Biochemist: The target is a glycoside hydrolase from Bacillota, with this sequence: MISIAKRYMGVHYVFGGSSPSGFDCSGFTMFVFDKMGINLPHTAAGQATLGQSVPKSELQKGDLVFFETYKPGISHVGIYIGEGKFIHASSSKGITVTALSESYYAARYVGATRIIN

The starting design is a 72-residue minibinder: NNLSRAQRKARRRRKLRAFRREMERTGSAEEAYAKMLRLVKRGFTEAEQHPLFDGMHLMAEEFVAAQAAARR

Here is the predicted structure of the unmutated complex.
Amino acid sequence: MISIAKRYMGVHYVFGGSSPSGFDCSGFTMFVFDKMGINLPHTAAGQATLGQSVPKSELQKGDLVFFETYKPGISHVGIYIGEGKFIHASSSKGITVTALSESYYAARYVGATRIIN
Amino acid sequence: NNLSRAQRKARRRRKLRAFRREMERTGSAEEAYAKMLRLVKRGFTEAEQHPLFDGMHLMAEEFVAAQAAARR
Repeated sequence: MISIAKRYMGVHYVFGGSSPSGFDCSGFTMFVFDKMGINLPHTAAGQATLGQSVPKSELQKGDLVFFETYKPGISHVGIYIGEGKFIHASSSKGITVTALSESYYAARYVGATRIIN
Repeated sequence: NNLSRAQRKARRRRKLRAFRREMERTGSAEEAYAKMLRLVKRGFTEAEQHPLFDGMHLMAEEFVAAQAAARR
């Protein structure tokens, strides 16, 4: 799964996008999980209702990580890739790797879920 | 850049108004977002970009919802 996600590093952010021609946050996670045979909804909040809740201290590679960003409630999502980092669709950088400790995301972290064991 | 806090807020508000106008002109949140994204990346620091993109996302969702309601 992580190797699939990393193939798309640098792909542009597209509002409403869910393909390699451009992704938004939940469109990227939906696309990657589709390659694993798993259907996710195209909203971050919808994805957060799936799988099992995971404490931040127990994150494993492939866990979905969720943030409250542009609106109240869960509004951003990425994939944990280990070493305190996640891969996600960023407006500023497209598909990129960001540290969970980066101040913007650290302040907005909500939780995580594990869909694939 | 030596802009005051008030001047930065005004600059952000002007950019968000420009984004709304672009969505209205094109009828497309996707096209307007893509155009404005390029301008914001060139014209603002990474820290300034976060609140701009947050505002643009919210406005784009509202625009799309309004379009869907109008078609009903």

What is the site like?

Structural biologist: It is mostly loops, including the target's Tyr13 to Gly16, Tyr70 and Lys71, and Ser91 and Ser92, with Lys93 on a strand and Tyr104 on a helix. The binder faces it with helices 2 and 3. The structures, and every verdict on whether a swap strengthens, weakens or maintains binding, are computed rather than measured.

Biochemist: Call the best design so far the reference, and make each swap on it. What does L58H do?

Structural biologist: Leu58, on helix 3, only grazes the target's Tyr70 and Lys71. Predicted binding is about the same, so leucine stays. Histidine is just as peripheral, which probably explains it.

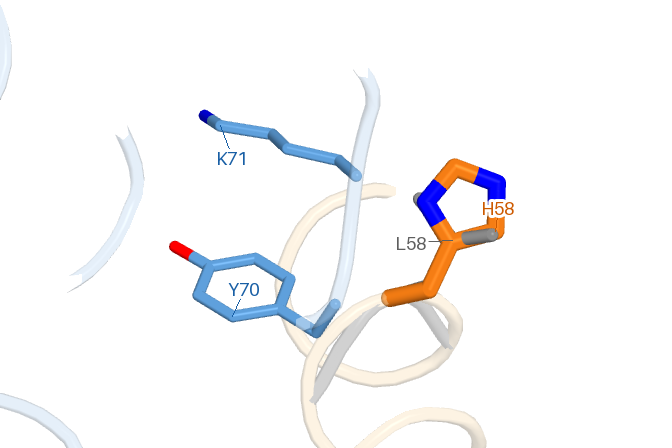
L58H beside target Tyr70 and Lys71, with the old side chain gray, the new one orange and target residues blue. Dashes in these pictures mark polar contacts in a single prediction; the discussion ignores those that don't recur across predictions.

Biochemist: And E30R, on helix 2?

Structural biologist: Glu30 rests against the target's Val14. Predicted binding is stronger, and this design becomes the reference. Arginine keeps that contact and hydrogen-bonds to the target backbone at Phe15 and Gly16, likely helping because it can donate hydrogen bonds where glutamate cannot.

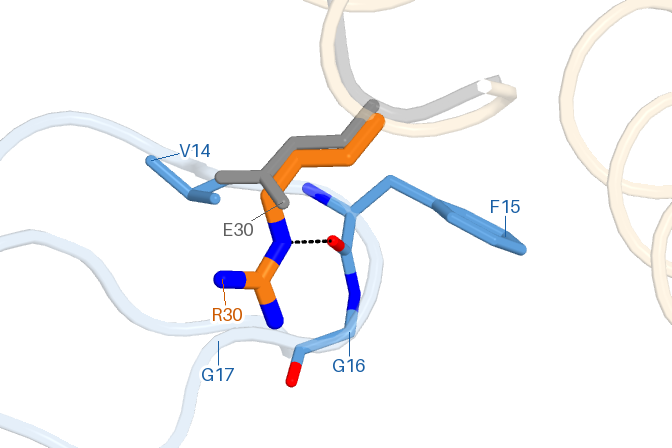
E30R with target Val14, Phe15 and Gly16.

Biochemist: What if that arginine, with its backbone bonds, becomes glutamine in R30Q?

Structural biologist: Computed binding hardly moves, and Arg30 is kept. Glutamine still meets the target's Val14 and bonds to the Phe15 backbone, suggesting that a donor matters more than a positive charge.

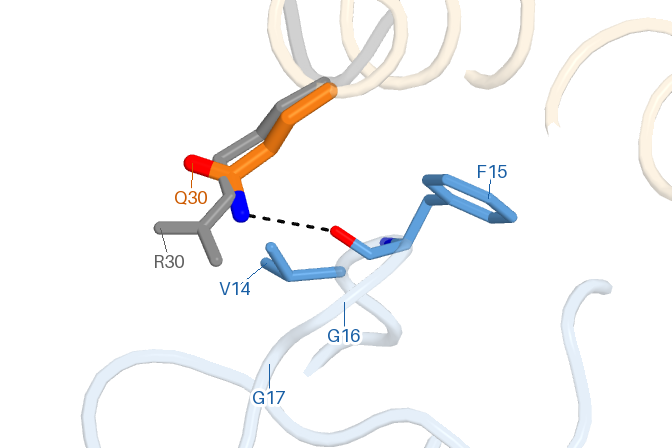
R30Q with target Val14, Phe15 and Gly16.

Biochemist: What about Y33F?

Structural biologist: Tyr33, on helix 2, lies against the target's Tyr13 and Phe15 and hydrogen-bonds to Ser91. The design is predicted to bind about as tightly, so tyrosine remains. Phenylalanine preserves both ring contacts, and the hydroxyl's bond seems dispensable.

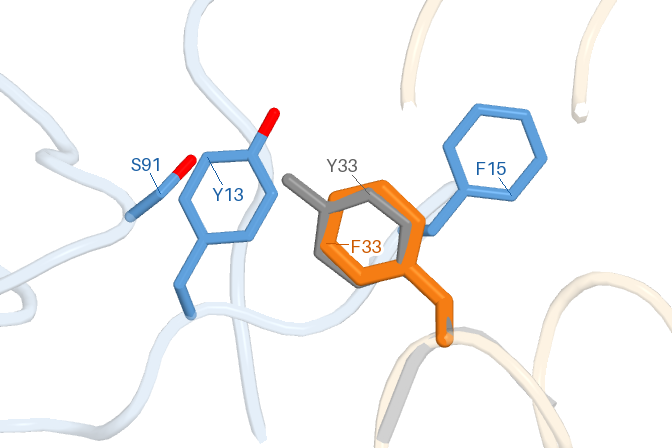
Y33F with target Tyr13, Phe15 and Ser91.

Biochemist: How does E46Y fare?

Structural biologist: Glu46, on helix 3, forms a salt bridge with the target's Lys93. Computed binding goes up sharply, making this the reference. Tyrosine lies across the target's Ser92, Lys93 and Glu102, hydrogen-bonding to Glu102. The binder's Gln49 gains a bond to Ser92, while its Lys41 loses one to that residue's backbone. The broader contact probably outweighs the salt bridge.

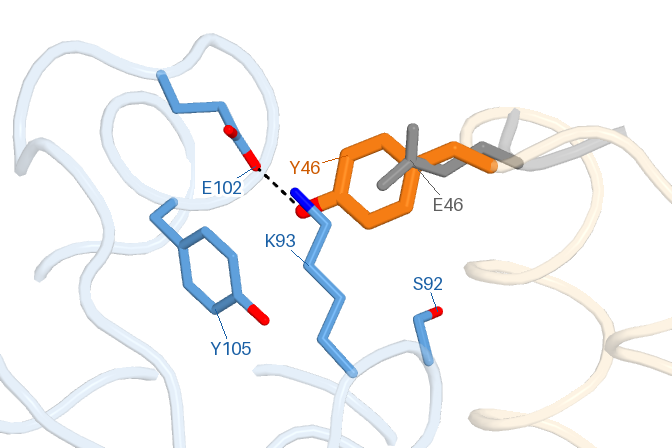
E46Y with target Ser92, Lys93 and Glu102.

Biochemist: And A60V, farther along helix 3?

Structural biologist: Ala60 sits against the target's Phe15. Predicted binding is much weaker, so alanine stays. Valine still touches Phe15, but the binder's Ala29 and Glu61 lose that ring, despite new contacts elsewhere. The extra bulk likely disturbs a close fit.

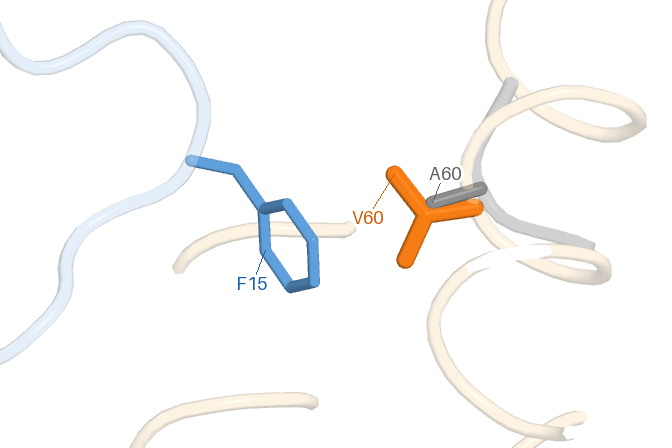
A60V with target Phe15.

Biochemist: What happens with D54F?

Structural biologist: Asp54, on helix 3, contacts the target's Tyr70 and hydrogen-bonds to Tyr104. This design is predicted to bind far more weakly and is dropped. Its placement is too uncertain to read contacts from, though phenylalanine could not supply that hydrogen bond.

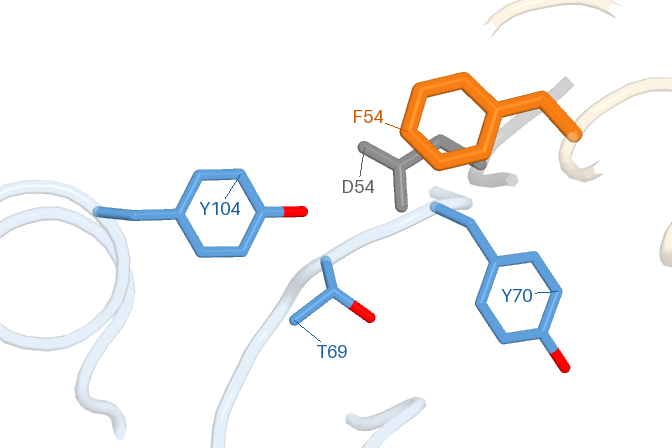
D54F with target Thr69, Tyr70 and Tyr104.

Biochemist: Tyr46 covers the target's Ser92, Lys93 and Glu102. What does Y46A do?

Structural biologist: Computed binding goes down steeply, and tyrosine is retained. Alanine makes no lasting contact, and the binder's Gln49 loses its bond to Ser92, although Lys41 regains its own. That supports a direct contribution from tyrosine, beyond simply removing glutamate.

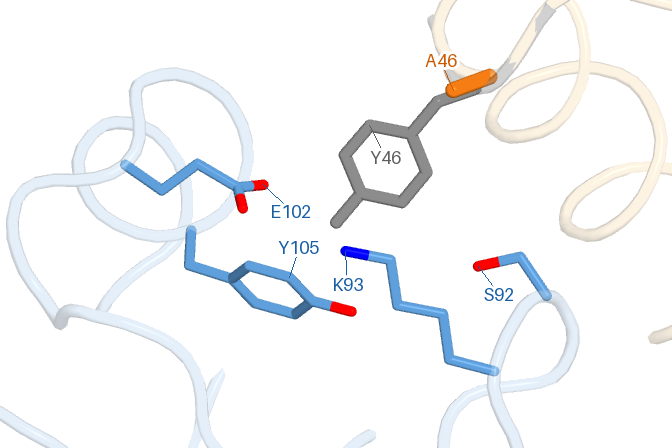
Y46A with target Ser92, Lys93 and Glu102.

Biochemist: How about A60F, at the alanine facing the target's Phe15?

Structural biologist: Predicted binding is far weaker, so the reference stands. The new ring meets Phe15, but the binder's Ala29 loses it, and the binder's His57 trades its hydrogen bond to the target's Tyr13 for one to Ser91. As with valine, crowding is the likely cause.

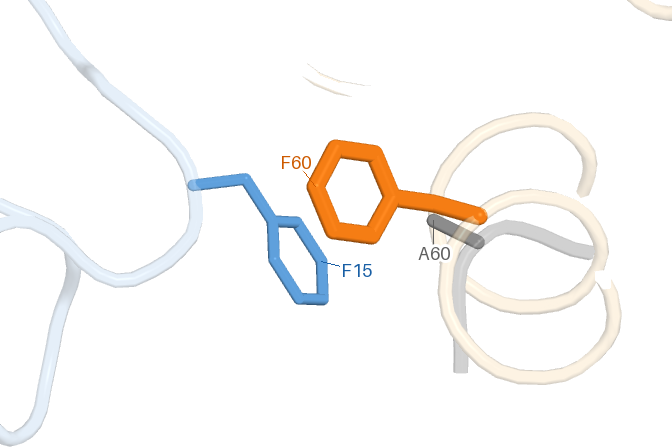
A60F with target Phe15.

Biochemist: And Y46H, changing the ring that spans the target's Ser92, Lys93 and Glu102?

Structural biologist: That design is predicted to bind much more weakly, and Tyr46 stays. Histidine only brushes Ser92 and Lys93, and the binder's Gln49 again loses its bond. The smaller ring apparently cannot reach Glu102 or cover the same surface.

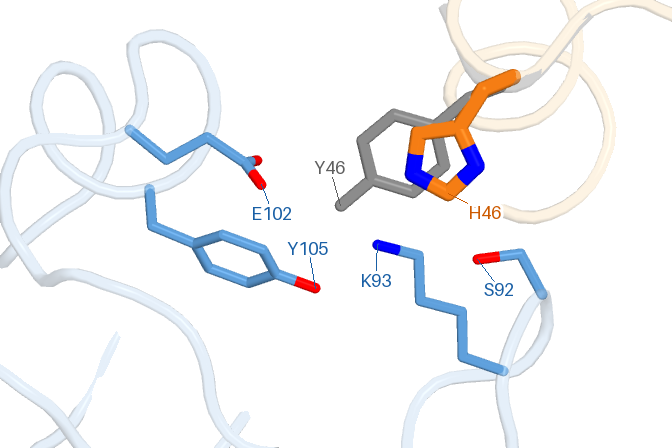
Y46H with target Ser92, Lys93 and Glu102.

Biochemist: What does H57Y change?

Structural biologist: His57, on helix 3, nestles among the target's Tyr13, Phe15 and Tyr70, hydrogen-bonding to Tyr13. Computed binding goes down, so histidine is kept. Tyrosine touches the same rings but bonds to the target's Asp24 instead. Histidine's size and its bond to Tyr13 may suit this spot better.

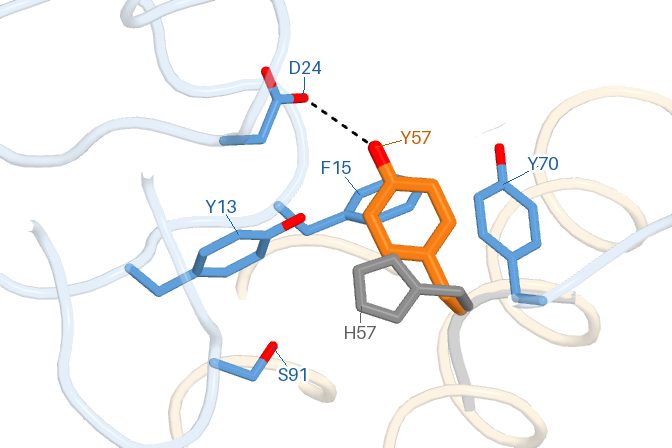
H57Y with target Tyr13, Phe15, Asp24 and Tyr70.

Biochemist: Tyr33 meets the target's Tyr13, Phe15 and Ser91. What about Y33L?

Structural biologist: Predicted binding is much weaker, and the swap is discarded. Leucine holds on to Phe15 alone. Since phenylalanine is tolerated without the Ser91 bond, the loss probably comes from removing the ring against Tyr13.

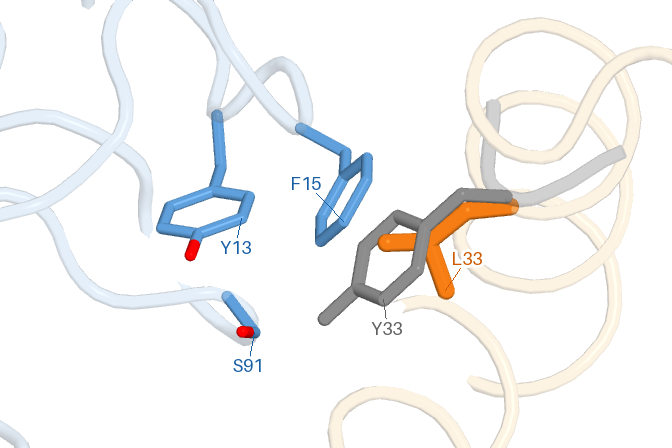
Y33L with target Tyr13, Phe15 and Ser91.

Biochemist: And D54W, where aspartate touches the target's Tyr70 and Tyr104?

Structural biologist: Computed binding drops a long way, leaving Asp54 in place. No reliable arrangement emerges, so the cause is uncertain, but both aromatic swaps suggest a preference for something short and polar.

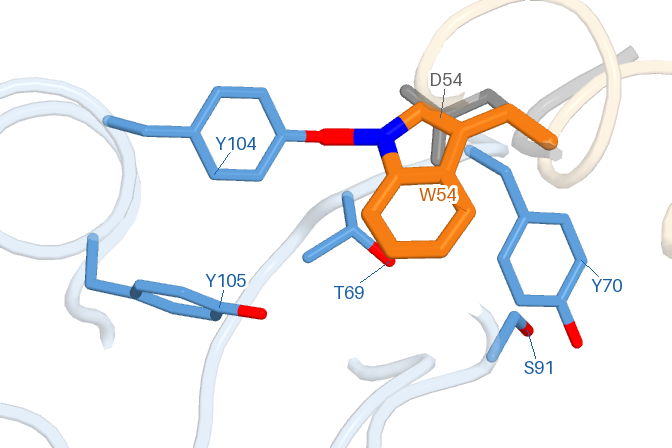
D54W with target Tyr70, Tyr104 and Tyr105.

Biochemist: Leu58 skims the target's Tyr70 and Lys71. What comes of L58Y?

Structural biologist: Predicted binding is essentially unchanged, as is the reference. Tyrosine does settle against Lys71, but contact at this edge appears to add little.

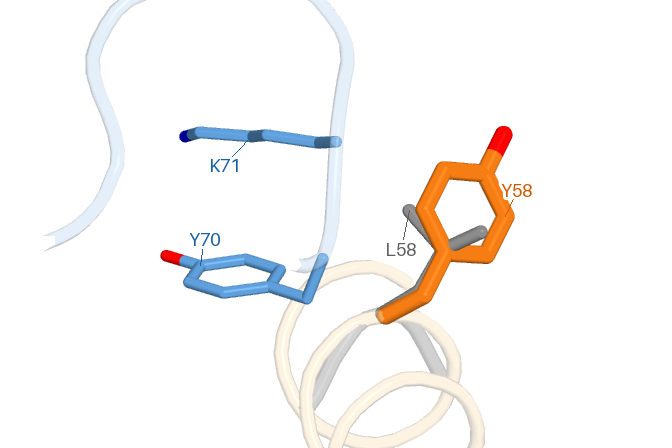
L58Y with target Tyr70 and Lys71.

Biochemist: How does F53M compare?

Structural biologist: Phe53, on helix 3, lies over the target's Ser91 and Ser92. The design is predicted to bind far more weakly, so phenylalanine remains. Methionine contacts only Ser91, and a flexible chain probably covers this loop less well than a flat ring.

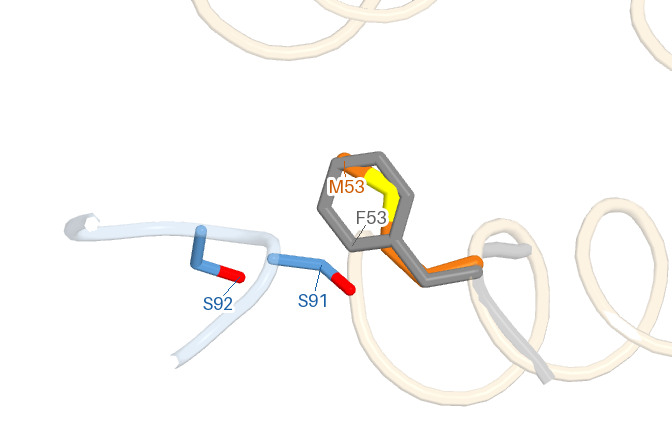
F53M with target Ser91 and Ser92.

Biochemist: What about A29I, on helix 2?

Structural biologist: Ala29 touches the target's Phe15. Computed binding falls sharply, and alanine stays. The binder cannot be placed with confidence, so it is only an inference that branched isoleucine lacks room beside that ring.

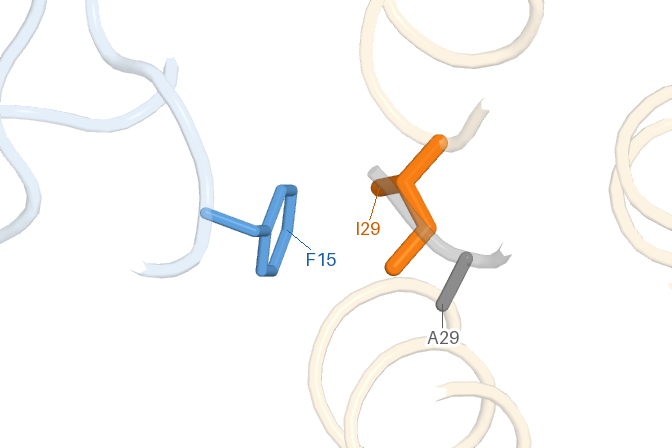
A29I with target Phe15.

Biochemist: And L37F?

Structural biologist: In the reference, Leu37 on helix 2 rests against the target's Tyr13 and Ser91. Predicted binding is much weaker, so this swap is left behind. There is no dependable model of the contacts, but a rigid ring may be too bulky here.

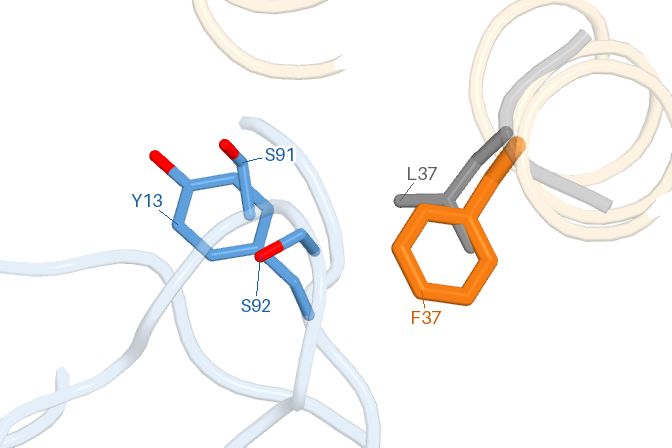
L37F with target Tyr13, Ser91 and Ser92.

Biochemist: What does reversing a charge with K41E do?

Structural biologist: Lys41, on helix 2, leans on the target's Ser92. Computed binding goes down greatly, and lysine is retained. Glutamate finds no stable contact. Losing that packing may contribute, as may the charge, though the contacts alone do not explain so large a drop.

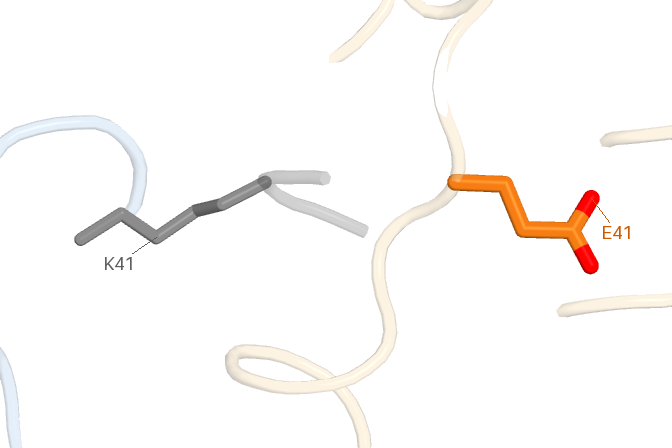
K41E, with the old binder superimposed on the new pose.

Biochemist: And L37Q, at the leucine against the target's Tyr13 and Ser91?

Structural biologist: This design is predicted to bind more tightly and becomes the reference. Glutamine hydrogen-bonds to the backbone of both residues. Its slender side chain ends in an amide, which likely satisfies polar groups that neither leucine nor phenylalanine can.

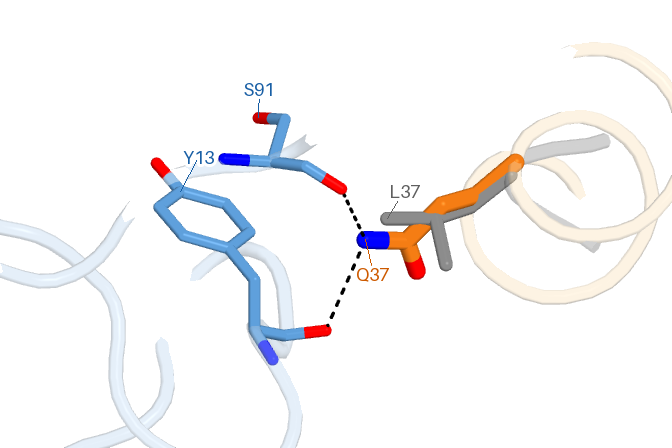
L37Q with target Tyr13 and Ser91.

Biochemist: Which design is best overall?

Structural biologist: The one carrying E30R, L37Q and E46Y, whose predicted binding is far stronger than the starting design's, with a confidently modelled interface. Its sequence is: NNLSRAQRKARRRRKLRAFRREMERTGSAREAYAKMQRLVKRGFTYAEQHPLFDGMHLMAEEFVAAQAAARR

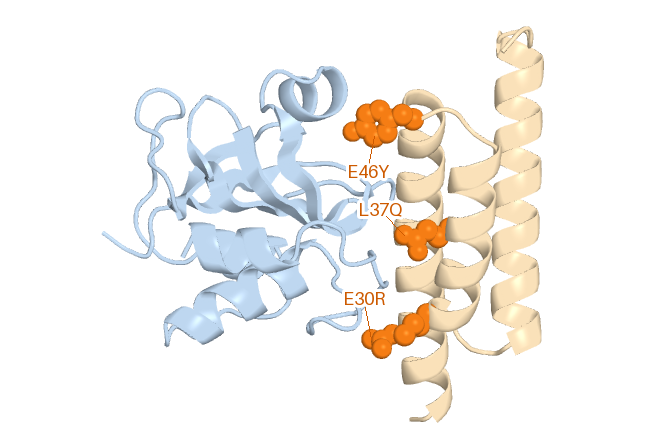
The final complex, with the target pale blue, the binder pale orange and side chains that differ from the start as orange spheres.

Biochemist: So what does this target want from a binder?

Structural biologist: The predictions favor rings laid over its loops and hydrogen bonds to their backbone. On the binder, that means tyrosine at 46 reaching the target's Glu102, phenylalanine at 53, and tyrosine or phenylalanine at 33. The backbone bonds come from arginine or glutamine at 30 and glutamine at 37.

They also favor keeping the binder's Lys41, Asp54 and His57, and the alanines at 29 and 60 beside the target's Phe15. The binder's Glu61 bonds to the target's Tyr70 and Lys71, though no swap tests it, while position 58 is tolerant. The predictions argue against extra bulk at 29 or 60, large rings at 37 or 54, tyrosine at 57, glutamate at 41, a smaller residue at 46, and giving up the ring at 33 or 53.